Substitutions in a minibinder against peptidyl-prolyl cis-trans isomerase

Target, peptidyl-prolyl cis-trans isomerase: MTESNQSPGRASTATLHTNLGDINLTLFPDHAPKTVANFVGLADGTKYYSQPNAKNETEGPFFDGSIFHRVIDGFMIQGGDPTGTGRGGPGYRFGDEFHPELQFDRPYLLAMANAGPGTNGSQFFITVARTPHLNFKHTIFGEVADQGSRDVVDTIATTGTGAADQPLEDIVIERVSVEFED

Starting binder: DAENDALAIAVYEALAAEASPEVARQLRLMLRLYLDGSDGSIFYGSDDDDDGKTSEDKFIDFRDDAYEYFDAD

Folding the sequences together gives this model.
């Protein structure tokens, strides 16, 4: 019963359960351990945060009820802001985790939004194109795991949008599940 | 800044003239996001941004990103 790449401190997958379908994510805890731990801890409500979540509570699953507030066809879908404005976060910031082997050389990468070096909070995005100009500016911490999930991401990315690239009809992350190997 | 906007457009036009249709489309998207002025990239809203970037710094970032994207293929 030997697990070569599965450890208790390394969440290997997460699922965004959205009103348009499930997005299964493979996480990269070996390359971005702090970022993965932040994402998982916010997702399952075990990490402290000082700003209200999308249900206007200060504890519990941080992303539940949040939206993809910024969607740009041909580029990426962005979420993880409980206020839905693009300006919100968990009330703290932490450093980047770049790795030479992880570059924006393919679509469907999971990465952190930020406001410059070392300003990661809770906002994240999933790409739908190659975006090499983002290399070493945004921590990559996962990818979309399967074709069904990529189809859901594409459905979201092509939705109708209005001002500030916000979907005309909310696309809601209803809950996030995290799976640890073993 | 109107001067920096005109420079950004000129960078786009120069690169798009040499680009494949797919690369040109992405360069146009990058230009649109720059011209929107509200930090239309992956960054948070500009009011929470502590990097202190001037409009010239933002143009330089756009120019460097556009060349990097163009050169990646």

Every structure and every effect on binding reported here came from computation, not from experiment.

The first design combined M30R and G40S and ranked lower than the starting binder, which remained the current lead. Binder Met30 had rested against target His133, and binder Gly40 had grazed target Arg70. The variant could not be placed reliably. A charge on a nonpolar contact or a side chain where glycine had none could each have been responsible.

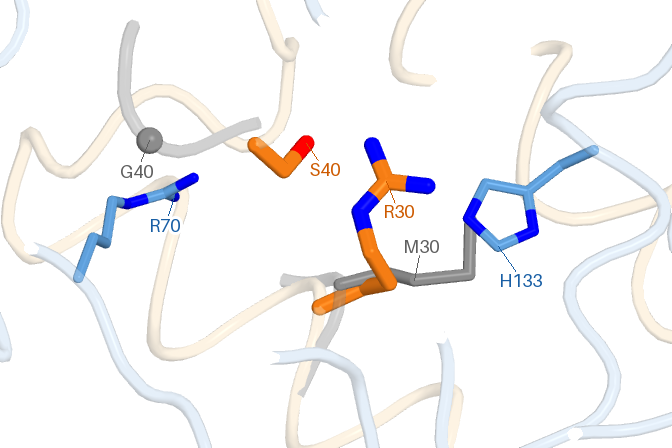
M30R and G40S overlaid on the earlier pose near target Arg70 and His133, with old side chains gray, new ones orange and target residues blue. These views use one predicted model apiece and draw its polar contacts as dashes; a bond that most other predictions lack is treated as absent in the text.

With Q26R and G40I, computed binding went down sharply. Binder Gln26 had hydrogen-bonded to the backbone of target Gly74, and no dependable complex emerged after the change. Both designs so far had replaced binder Gly40, hinting that this loop position needed glycine's small size or flexibility, though neither tested it alone.

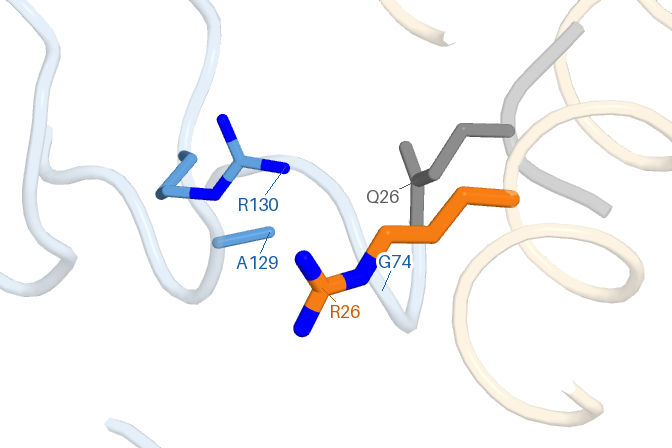
Q26R near target Gly74, Ala129 and Arg130.

D64E with Y69V came out ahead in the prediction and became the current lead. Binder position 64 had no stable contact as either acid. Binder Tyr69 had touched target Pro132, whereas valine reached both Pro132 and His133, so a compact nonpolar group may have fitted these rings better. Binder Gln26 also moved its hydrogen bond from the backbone of target Gly74 to that of Arg130.

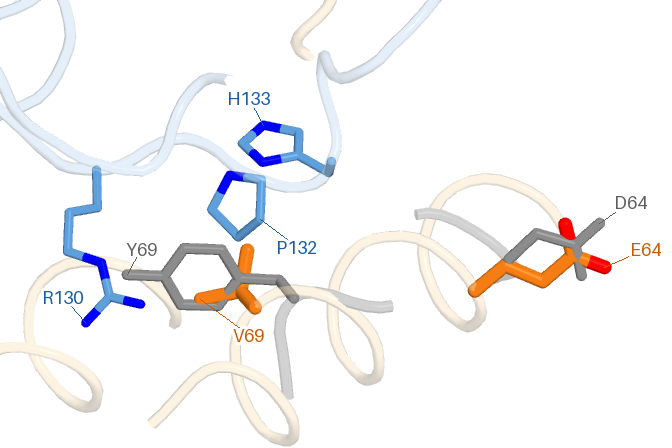
Y69V and D64E with target Arg130, Pro132 and His133.

The design carrying R32I and L33F was expected to be a much weaker binder. In the current lead, binder Arg32 formed a salt bridge with target Asp165, and binder Leu33 lay against target Ile72 and Phe75. Isoleucine could not supply the charge, and phenylalanine may have been too bulky, but the modelled complex was too uncertain to separate these effects.

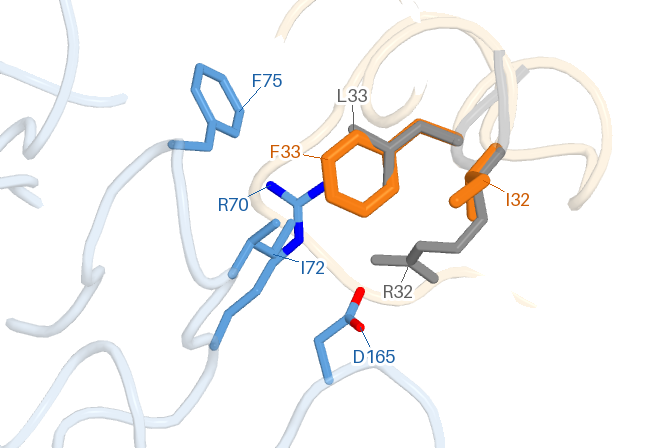
R32I and L33F overlaid on the earlier pose, with target Arg70, Ile72, Phe75 and Asp165.

Y44A left computed binding about level and was not kept. Like the tyrosine, binder Ala44 made a backbone-to-backbone hydrogen bond with target Asn114 and touched Gln123. It also lay against target Ala113 and Asn114, while the backbone of binder Phe43 gained a hydrogen bond to target Gln78. The main chain at position 44 apparently mattered more than the ring.

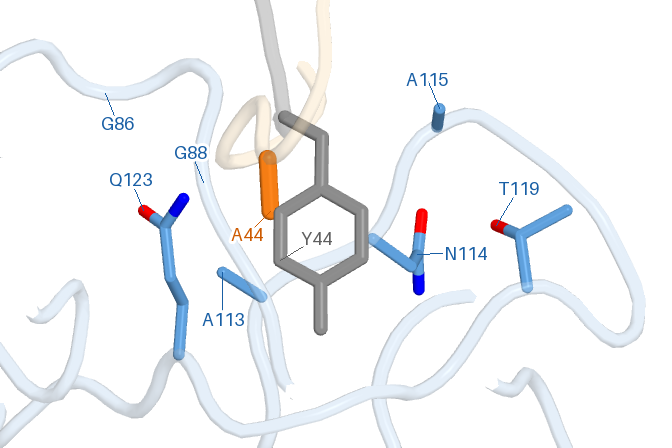
Y44A among target Ala113, Asn114, Ala115 and Gln123.

Pairing I42K with F43Y gave a design that ranked far lower. Binder Ile42 had sat in a largely nonpolar pocket of target Phe75, Met76, Ala113, Phe125 and His138, with its backbone bonded to that of Asn114. Binder Phe43 had only skimmed target Gln78 and Asn114. The variant had no trustworthy placement, and the cost of burying lysine's charge was the likelier, though unproven, cause.

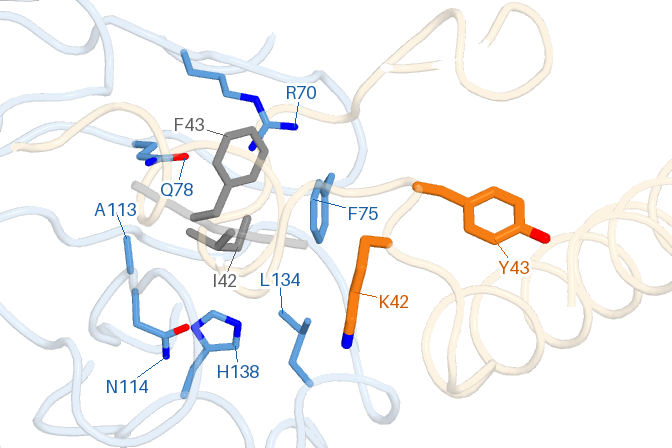
I42K and F43Y overlaid on the earlier pose, with target Phe75, Gln78, Asn114 and His138.

L33Q together with Y44F fell far behind in the prediction, and its position on the target was unresolved. Glutamine put a polar amide where binder Leu33 had met target Ile72 and Phe75. Phenylalanine removed only the hydroxyl of binder Tyr44, beside target Asn114 and Gln123. Since even alanine had been tolerated at 44, suspicion fell mainly on L33Q.

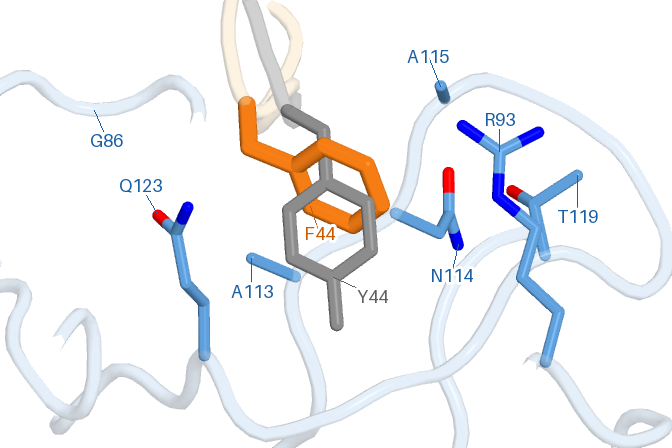
Y44F near target Asn114, Ala115, Thr119 and Gln123.

On its own, V69E lowered computed binding steeply. Binder Val69 had covered target Pro132 and His133, and with glutamate the complex could no longer be modelled with confidence. This patch had accepted both tyrosine and valine, so it probably needed an uncharged surface and offered too little to offset stripping water from a carboxylate.

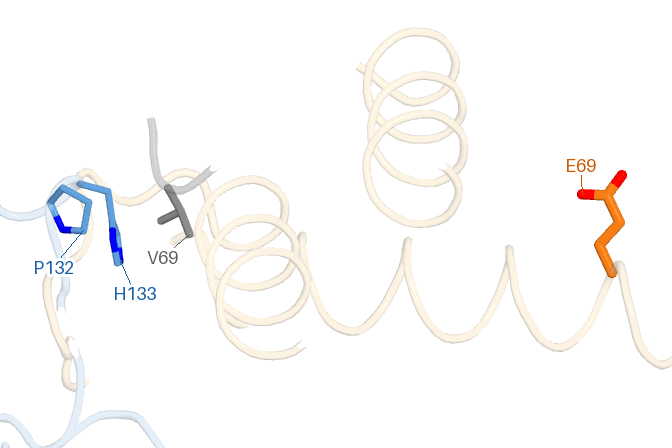
V69E overlaid on the earlier pose beside target Pro132 and His133.

The design with I42P and F43G ranked higher and took over as the current lead. Binder Pro42 kept isoleucine's contacts with target Phe75, Met76, Phe125 and His138 and the backbone bond to Asn114, while trading Ala113 for Leu134. Binder Gly43 replaced a barely engaged ring and hydrogen-bonded through its backbone to target Gln78. That suited this enzyme family's known recognition of proline, although the benefit could not be divided between the substitutions.

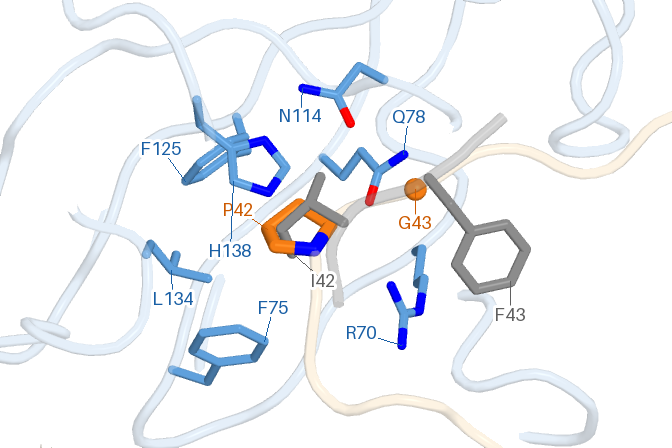
I42P and F43G with target Phe75, Gln78, Asn114, Phe125, Leu134 and His138.

Combining L33Q with Y44S produced a far weaker predicted binder, with no reliable binding geometry. Besides its backbone bond, binder Tyr44 had by then been touching target Asn114, Ala115 and Gln123 and hydrogen-bonding to the backbone of Thr119. Serine may have given up some of this, but the recurrence of L33Q again suggested that target Ile72 and Phe75 needed a nonpolar partner.

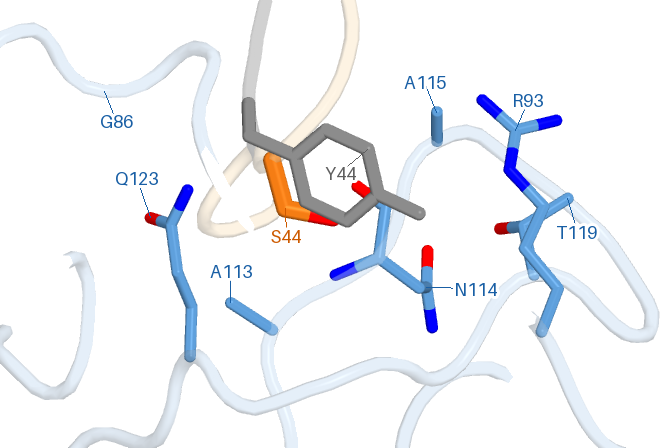
Y44S near target Asn114, Ala115, Thr119 and Gln123.

Computed binding went up with L29V and D48E, and this design became the current lead. Binder Leu29 had leaned on target Ile72 and Gly74, whereas valine only brushed Ile72, Asp73 and Phe75. Neither acid at binder position 48 held a contact. Binder Arg25, however, gained a salt bridge to target Asp73, perhaps because the shorter side chain at 29 made room.

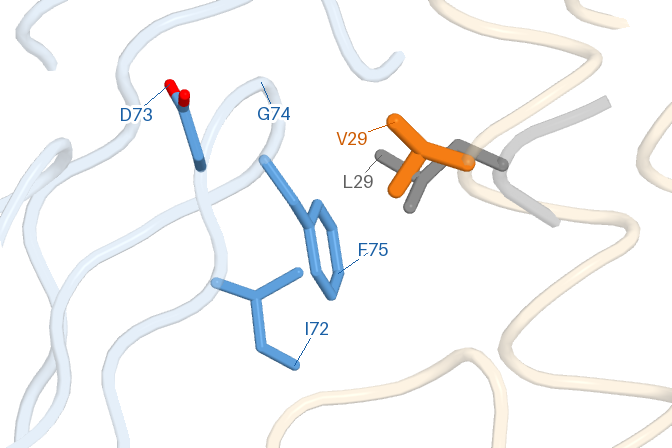
L29V beside target Ile72, Asp73, Gly74 and Phe75.

R25I plus D39N ranked about level with the current lead and was set aside. Binder Arg25 had paired with target Asp73, and the backbone of binder Asp39 had hydrogen-bonded to target Arg70. Neither replacement kept a lasting contact. These bonds therefore seemed dispensable, leaving the previous gain without a clear explanation.

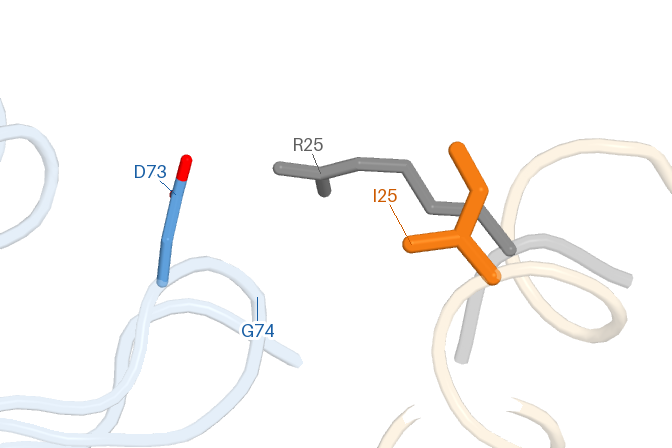
R25I near target Asp73 and Gly74.

A design bearing P42H and G45D came out far behind in the prediction and could not be positioned with any certainty. Histidine brought a larger, polar ring to the pocket around target Phe75 and Phe125 that binder Pro42 had filled. Aspartate may have strained the loop where binder Gly45 made a backbone bond with target Gly86. Either could have accounted for the loss.

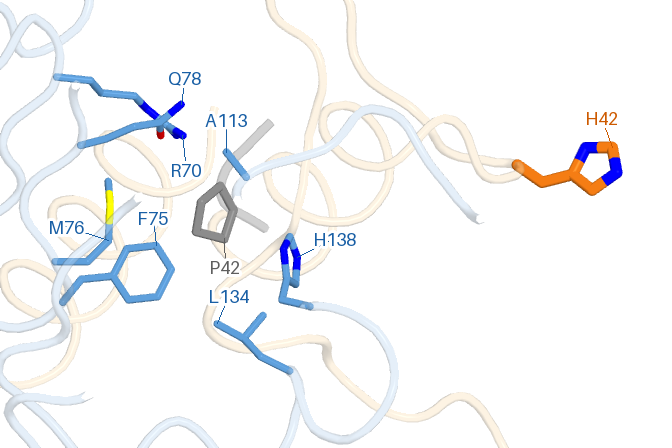
P42H overlaid on the earlier pose among target Phe75, Met76, Leu134 and His138.

S46Y and D73Q together made little difference to computed binding, and the current lead stood. Tyrosine at binder position 46 touched target Arg87 as lightly as serine had. Binder Asp73 had formed a salt bridge with target Arg130, which glutamine reduced to a glancing contact. That charge pair, at the binder's terminus, probably contributed little.

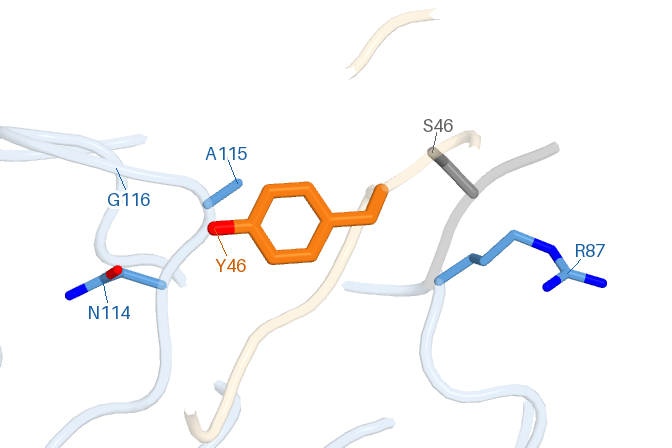
S46Y near target Arg87, Asn114, Ala115 and Gly116.

With R25F and R32E, the design ranked far lower. Binder Phe25 lay against target Gly74 instead of pairing with Asp73, and binder Glu32 lost the bridge that arginine had made to target Asp165. A new salt bridge from binder Asp47 to target Arg87 did not make up for this. Because Arg25 had been replaceable earlier, the charge reversal near Asp165 was the more plausible cause.

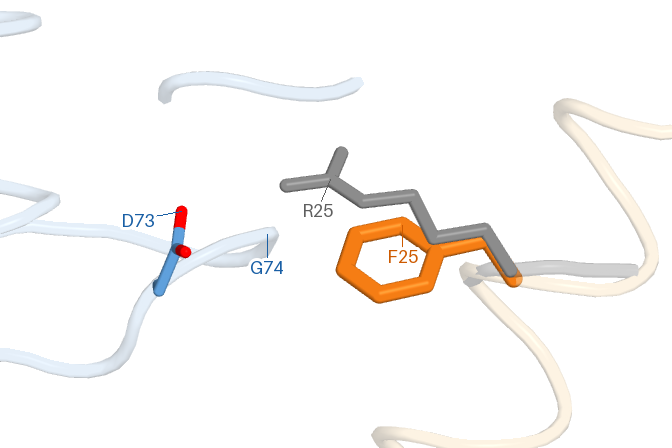
R25F beside target Asp73 and Gly74.

S46P was expected to bind about as well as the current lead and was not carried forward. Binder Ser46 had made a faint contact with target Arg87, and proline made none that persisted. Having accepted both tyrosine and proline, this position appeared to lie outside the important part of the interface.

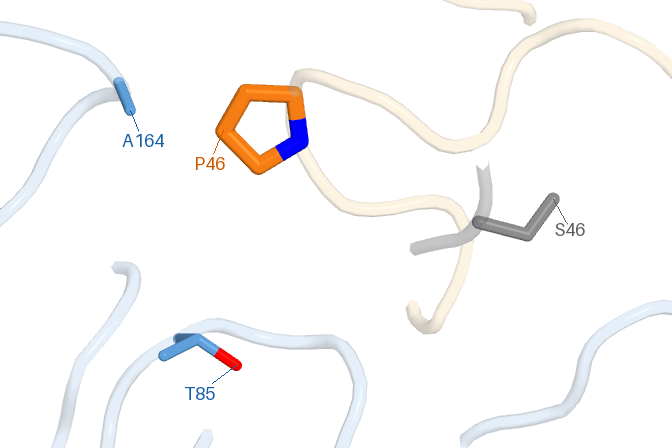
S46P with target Thr85 and Ala164, the old binder overlaid on the new pose.

After M30L, computed binding was essentially unchanged, so methionine stayed. Binder Leu30 rested on target His133 as methionine had, although binder Glu68 lost its contact with target Pro132. Either nonpolar side chain seemed adequate against the histidine ring.

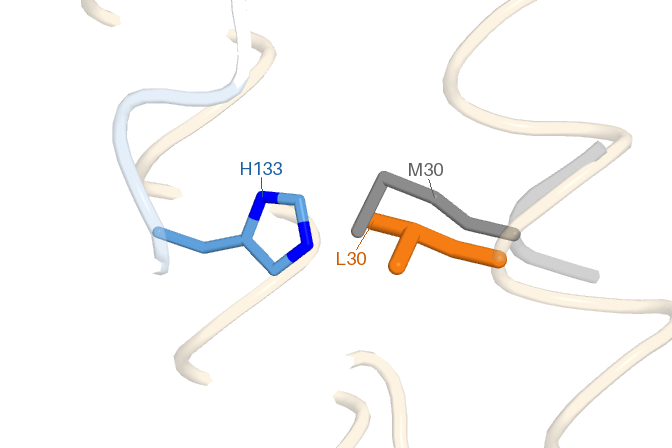
M30L against target His133.

Q26L came out ahead in the prediction and became the current lead. Binder Gln26 had hydrogen-bonded to the backbone of target Arg130, whereas leucine settled against target Thr131. That hydrogen bond had already switched partners once and may have been worth less than a nonpolar contact.

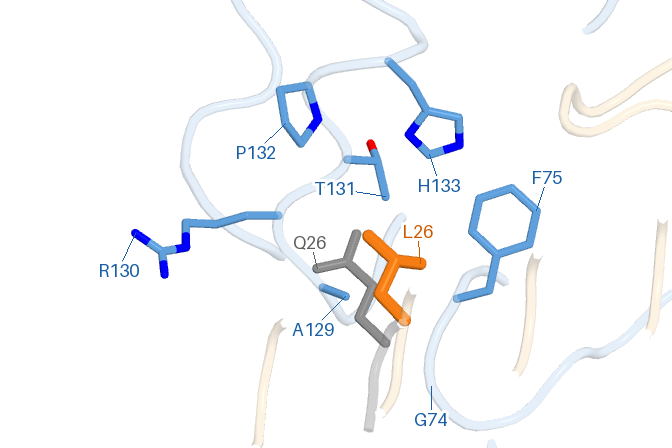
Q26L with target Gly74, Arg130, Thr131 and His133.

This design was the best overall. It carried Q26L, L29V, I42P, F43G, D48E, D64E and Y69V, ranked far higher than the start and had a confidently predicted interface.

Final binder: DAENDALAIAVYEALAAEASPEVARLLRVMLRLYLDGSDGSPGYGSDEDDDGKTSEDKFIDFREDAYEVFDAD

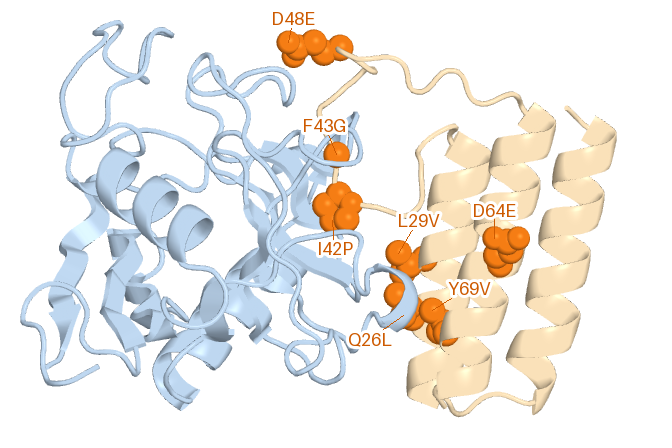
The final complex, with the target pale blue, the binder pale orange and side chains that differ from the start as orange spheres.

The predictions favored a binder loop that placed a compact nonpolar residue at 42, best as Pro42 followed by Gly43, in the pocket of target Phe75, Met76, Phe125, Leu134 and His138. Backbone hydrogen bonds from binder positions 42 to 45 held this loop to target Gln78, Gly86 and Asn114. On the binder's helices, they favored Leu26 against target Thr131, methionine or leucine at 30 against His133, Leu33 against Ile72 and Phe75, Val69 against Pro132 and His133, and Arg32 opposite Asp165. Binder positions 25, 39, 44, 46 and 73 tolerated at least some change.

The clearest thing to avoid in the predictions was a negative charge at binder position 69. Designs also ranked lower with lysine or histidine at 42, glutamine or phenylalanine at 33, arginine at 26 or 30, or the loss of Arg32, Gly40 or Gly45, though each of these came with a second substitution.